# Mutating a nanobody against Brevundimonas TonB

An aspartate on a helix of the target offers a binder both a charged side chain and a backbone to hydrogen-bond with. The target is the energy transducer TonB from an unclassified Brevundimonas, possibly a single domain of it, and the binder is a 114-residue nanobody. All structures are computed, and every effect on binding comes from calculation rather than experiment.

Target sequence: MITNVQWSRPPRPTADDFPARALEREISGYAVVECVARSNGSPANCRVIEESPSGMGFGRAAQRVVQRGQLSPRTIDGAAQDATFRVRVPFTLG

Starting nanobody: DVQLQESGGGLVQAGGSLRLSCAASGSISRMDLMGWWRQAPGKEREFVARINSDGRTELADSVKGRFTISIDSAENTLALQMNRLKPEDTAVYYCFAFRSRTYWGQGTQVTVSS

Computed backbone of the complex, before any changes:
Amino acid sequence: MITNVQWSRPPRPTADDFPARALEREISGYAVVECVARSNGSPANCRVIEESPSGMGFGRAAQRVVQRGQLSPRTIDGAAQDATFRVRVPFTLG
Amino acid sequence: DVQLQESGGGLVQAGGSLRLSCAASGSISRMDLMGWWRQAPGKEREFVARINSDGRTELADSVKGRFTISIDSAENTLALQMNRLKPEDTAVYYCFAFRSRTYWGQGTQVTVSS
């Protein structure tokens, strides 16, 4: 598992990434996803490790956010083939 | 505070069309998101459509291909064009806006007769 991920294009949640259910209920939260680091720097096969609170859609939203990121060549050059990494994605109101 | 006021609701026959409008007391360009939710009697409020400041839209699966959401910057209004209406679309439709917090309109009734 890669423990110090660097991004050339950091995944950044925007307002339209905020789950509709959570937004309607005015609930902030986060998710943690684990992805495979492809050799081209693209995250792949992202799976939800944790979401808080549950049932608000943060896990699925976090998968979409992270899949838009680009890992740095430095991170890829130092990683084993098909190594995994984890990232916490916050969804904050206010 | 931003205040939202819906208009354009009413009674329409199945297969018909309605256009809902939502006027805002402040500039719509200040909002990160605007959209529409609806609530039928005895049901939870459900998402219908939303649009972000870049014009990107999202629609619920149940209304894709029939409803279109848009912003009229000159009129400072959000619109929902509803085509090929079904009795299942009968609900109170609420305008929604978001910038750091949520804002809701009072709702407008849409009734689709079979």

Numbering is sequential along each chain, not by an antibody scheme. Mutations are always in the nanobody, and each design is compared with its parent, the best design so far.

## 1. L33Y and S100N

L33, in CDR1, packs against target A15 and D16, while S100, in CDR3, forms a backbone-to-backbone hydrogen bond with target G94. The predicted loss is large, and no reliable pose emerges. Tyrosine may be too bulky at 33, though either mutation could be responsible.

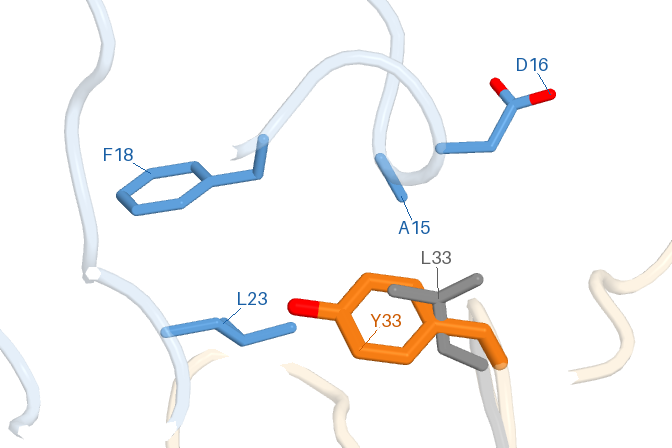
L33Y, laid onto the parent's pose near target A15, D16, F18 and L23, with the old side chain gray, the new one orange and target residues blue. Here and below, any dashes link polar atoms that lie close in one sampled model; the discussion ignores those that don't recur across predictions.

## 2. R30S and T102V

R30, in CDR1, has no steady target contact. T102, in CDR3, packs against target L23 and E26 and hydrogen-bonds to E26.

This design is more likely to bind, by the model, and becomes the parent. V102 keeps the packing without that hydrogen bond, S30 stays clear of the target, and nanobody R50 gains contact with target A20. Replacing a hydroxyl with a methyl plausibly suits the nonpolar L23, but R30S may contribute too.

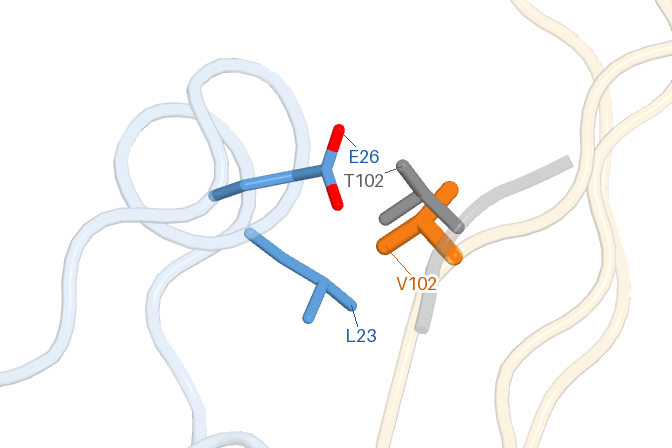
T102V beside target L23 and E26.

## 3. L33H and S100H

In the new parent, L33 rests on target A15 and S100 still bonds to G94. Predicted binding is much weaker with the histidines, and the nanobody cannot be placed with confidence. A polar ring may fit poorly against alanine's methyl group, although the effect at 100 is unknown.

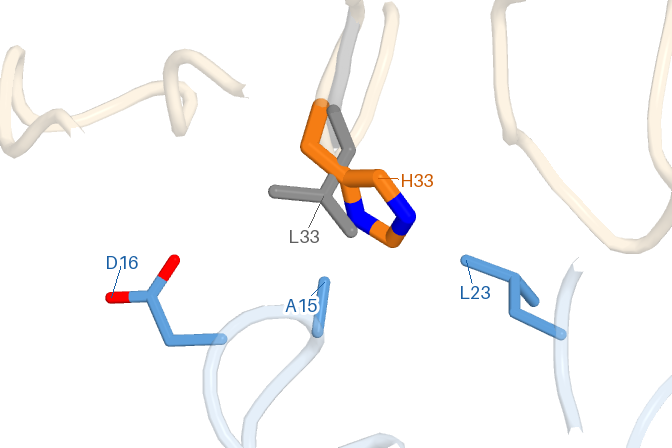
L33H, laid onto the parent's pose near target A15, D16 and L23.

## 4. L33N and S100P

The same contacts, L33 with target A15 and S100 with target G94, are at stake. The predicted effect is strongly negative, with no dependable pose. Proline lacks a backbone NH and restricts the loop, which could disrupt the G94 bond, while asparagine offers A15 little nonpolar surface.

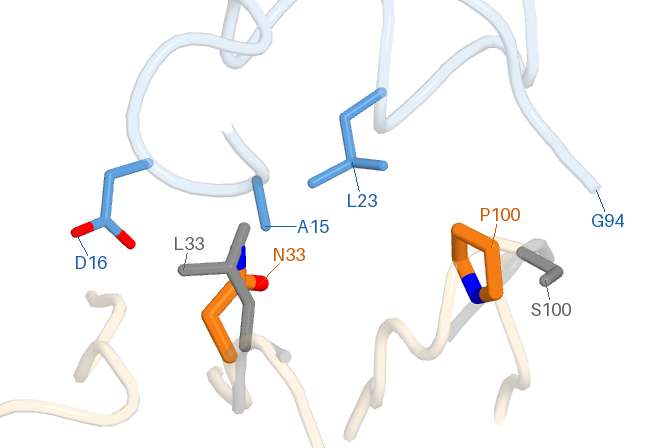
L33N and S100P with target A15, D16, L23 and G94.

## 5. L33V and S100Y

Valine shortens the side chain that meets target A15, and tyrosine enlarges the residue bonded to target G94. By the model, this design is far less likely to bind, and its pose is uncertain. Valine may fall short of A15, or tyrosine may crowd the loop.

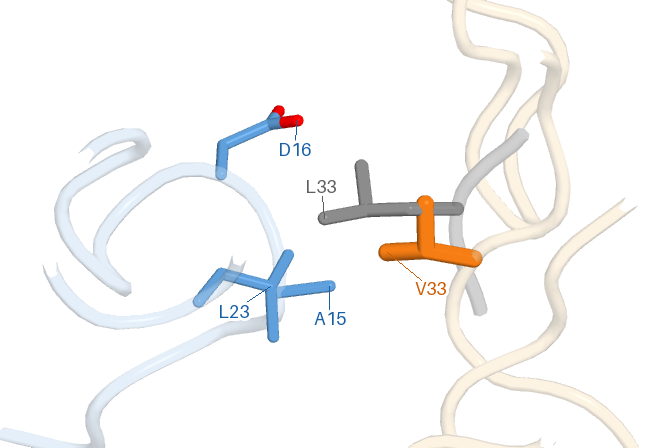
L33V near target A15, D16 and L23.

## 6. L33D and R50N

L33 touches target A15. R50, in CDR2, hydrogen-bonds to the backbone of target D16 and F18 and packs against A20.

The result is a large predicted loss, without a trustworthy pose. Asparagine probably cannot span the distance arginine covers, and an aspartate at 33 would bring negative charge near target D16.

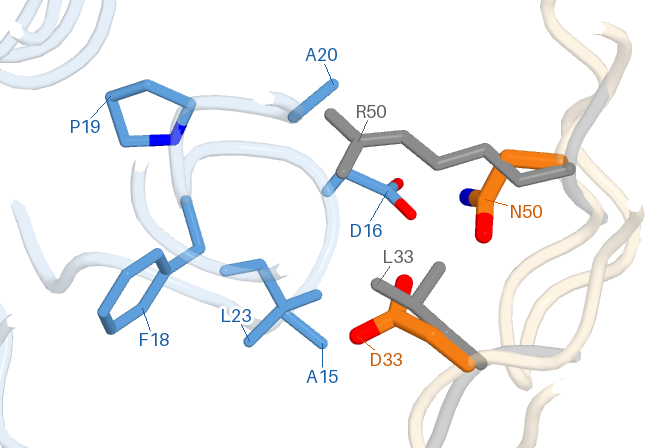
R50N and L33D, laid onto the parent's pose near target A15, D16, F18, P19, A20 and L23.

## 7. N52D and V102L

N52, in CDR2, packs against target D16 and hydrogen-bonds to it, while V102 lies against target L23 and E26. Predicted binding is far weaker, and no convincing complex forms. Aspartate at 52 would replace a hydrogen-bond donor with a charge that repels D16. Leucine might also overfill the space at 102.

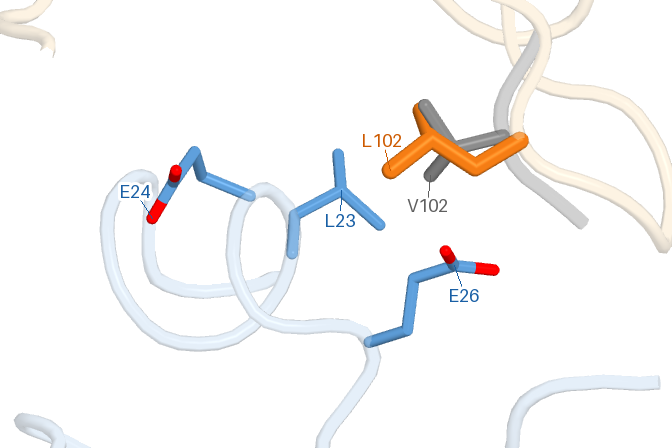
V102L, laid onto the parent's pose near target L23, E24 and E26.

## 8. R50Q and N52E

R50 holds the backbone of target D16 and F18, and N52 also bonds to D16. The predicted effect is sharply negative, leaving the pose unresolved. Removing a positive charge and adding a negative one probably makes CDR2 a poor partner for the aspartate.

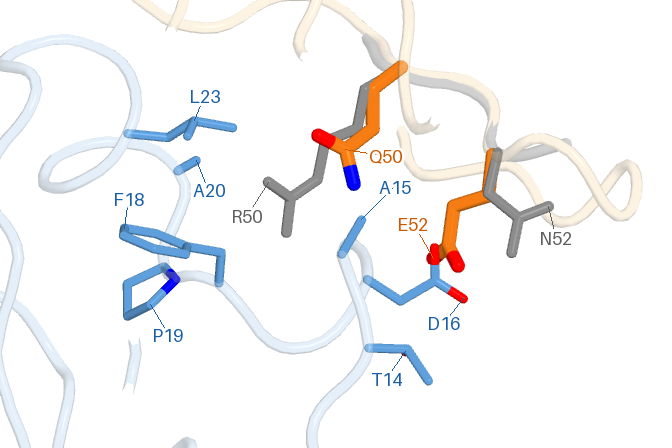
R50Q and N52E, laid onto the parent's pose near target T14, A15, D16, F18, P19, A20 and L23.

## 9. R50Y and S100P

Both old residues bond to the target's backbone, R50 at D16 and F18 and S100 at G94. The design is much less likely to bind, by the model, and has no settled pose. Tyrosine is unlikely to reproduce arginine's spread of hydrogen-bond donors, and proline again may distort CDR3.

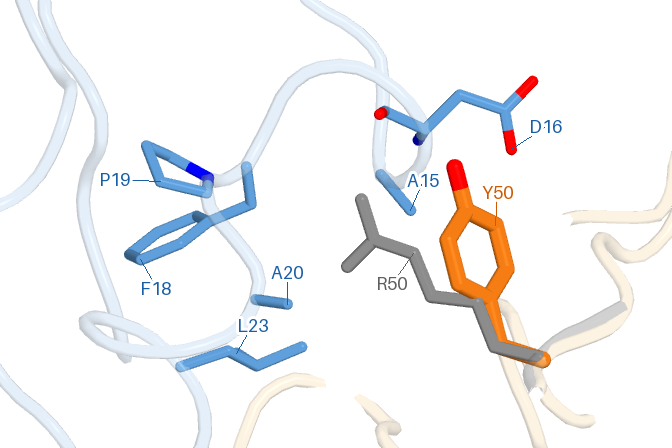
R50Y, laid onto the parent's pose near target A15, D16, F18, P19, A20 and L23.

## 10. N52Y and S100K

N52 pairs with target D16, and S100 with target G94. A large predicted loss follows, with no reliable placement. An aromatic ring may not fit where the compact amide meets D16, and lysine's share in the loss cannot be separated.

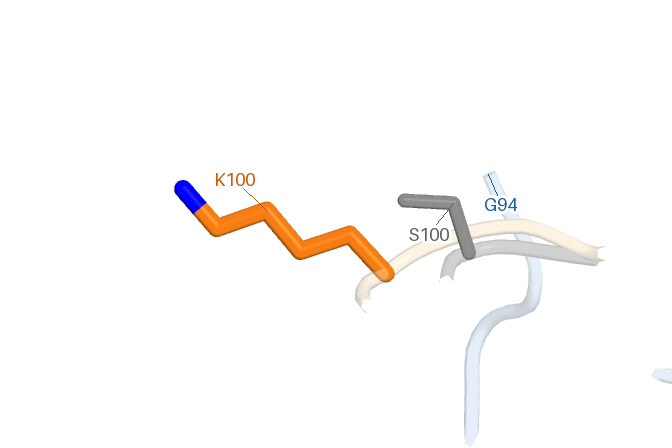
S100K beside target G94.

## 11. S29L and F98Y

S29, in CDR1, makes no lasting target contact. F98, in CDR3, packs against target A15, L23 and L93.

Predicted binding is stronger, and both mutations pass into the parent. Y98 touches the same residues, so an aromatic ring still seems suited to this nonpolar patch, while L29 remains off the interface. The contacts do not explain the gain.

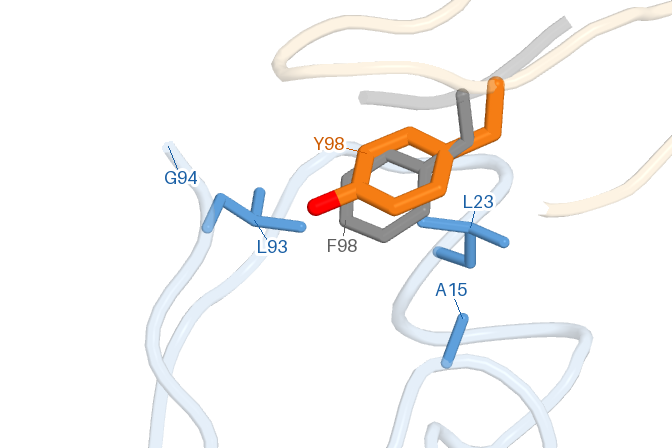
F98Y among target A15, L23, L93 and G94.

## 12. S100A and V102A

S100 bonds to target G94, and V102 packs against target L23 and E26. The predicted effect is heavily negative, and the pose becomes uncertain. Alanine at 102 probably leaves L23 poorly covered. Alanine at 100 could in principle keep a backbone bond, but may alter the loop's shape.

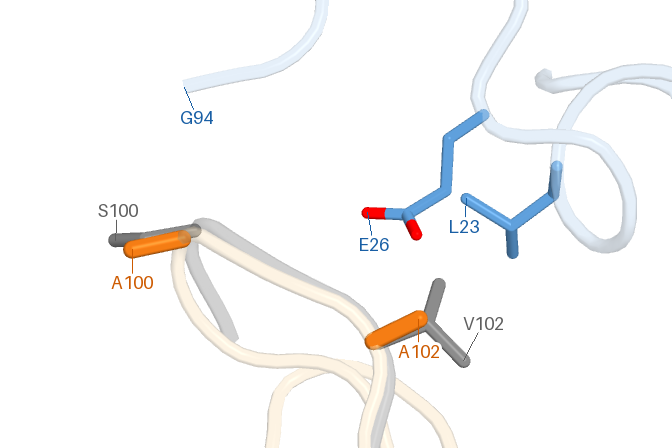
S100A and V102A, laid onto the parent's pose near target L23, E26 and G94.

## 13. D54R and S100R

D54, in CDR2, has no steady target contact, and S100 meets target G94 through its backbone. The pair brings a predicted gain, and this design becomes the parent.

R100 keeps the backbone bond and also packs against G94, while R54 finds no regular partner. The added packing may help, as may extra positive charge near a site containing target D16, E24 and E26. Neither mutation can be credited alone.

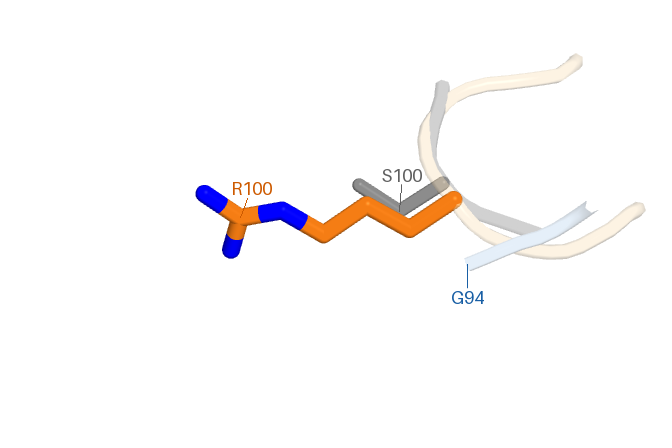
S100R beside target G94.

## 14. N52H and R101D

N52 hydrogen-bonds to target D16, whereas R101, in CDR3, only grazes target E26. Predicted binding is far weaker, with no credible pose. Histidine may miss the geometry of the asparagine bond, and aspartate at 101 could repel E26.

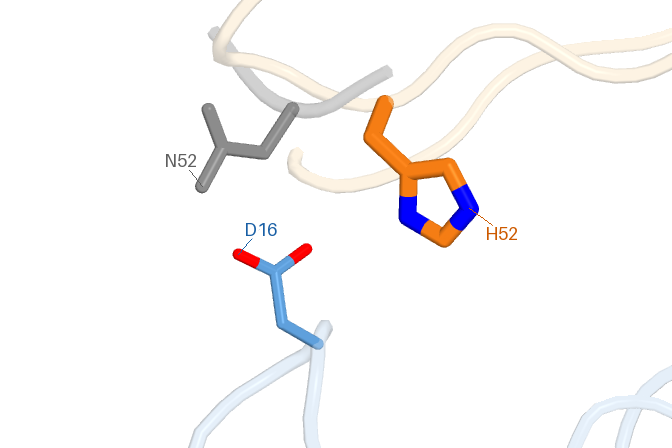
N52H beside target D16.

## 15. Y98F and R100S

These mutations restore the starting residues where Y98 covers target A15, L23 and L93 and R100 bonds to and packs against G94. By the model, the design is less likely to bind.

F98 keeps the ring's contacts, and S100 keeps the bond but loses the packing. Nanobody D32 now touches target A15, and nanobody R56 forms a salt bridge with target D16, without offsetting the loss. The tyrosine hydroxyl, the arginine or both appear to matter.

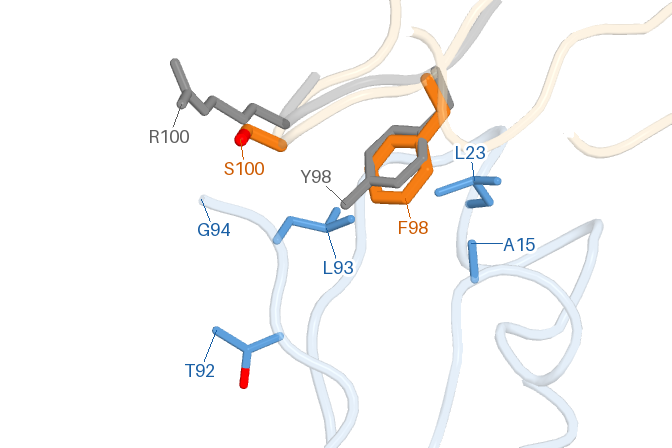
Y98F and R100S with target A15, L23, T92, L93 and G94.

## 16. L33Q and Y98F

L33 packs against target A15, and Y98 against A15, L23 and L93. The predicted effect is negative, so the parent stays.

Q33 hydrogen-bonds to the backbone of A15, showing that a polar residue here can preserve the pose. F98 keeps its contacts, and the D32 and R56 contacts of design 15 reappear, but R100 stops packing against G94. Both designs share Y98F and lose that packing, which hints that tyrosine helps position CDR3, though neither isolates it.

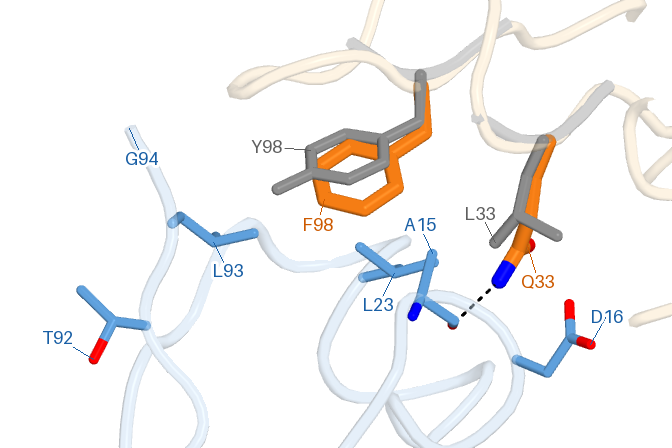
Y98F and L33Q with target A15, D16, L23, T92, L93 and G94.

## The best design and what the target favors

Design 13 is the best overall, carrying S29L, R30S, D54R, F98Y, S100R and T102V. Its predicted binding is much stronger than that of the starting nanobody, and its modelled interface is moderately confident.

Final nanobody: DVQLQESGGGLVQAGGSLRLSCAASGSILSMDLMGWWRQAPGKEREFVARINSRGRTELADSVKGRFTISIDSAENTLALQMNRLKPEDTAVYYCFAYRRRVYWGQGTQVTVSS

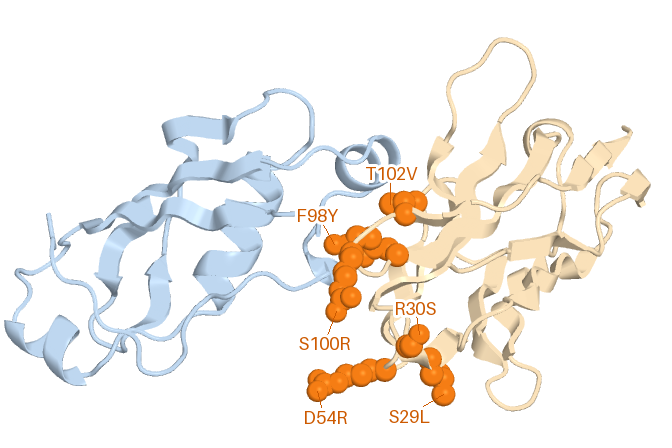
The whole final complex, with the target pale blue, the nanobody pale orange and side chains that differ from the start as orange spheres.

Around target D16, the predictions favor hydrogen-bond donors: a long arginine at nanobody position 50 to reach the backbone of D16 and F18, and a compact asparagine at 52. On the nonpolar patch of target A15, L23 and L93, they favor leucine at 33, an aromatic at 98, preferably tyrosine, and valine at 102, which also makes a backbone hydrogen bond to target E26 in the final model. Position 100 holds target G94 through its backbone, and arginine there adds packing.

The nanobody framework, never mutated here, completes the modelled interface. W37, F47 and W104 pack against the target helix around A20, R21 and E24. E44 forms salt bridges with target R21 and R25, and R45 forms one with target E24.

The predictions argue against replacing R50 or N52, placing acidic residues near target D16 or E26, putting proline at 100, and resizing the side chains at 33 or 102. Because mutations always come in pairs, each of these preferences remains an inference.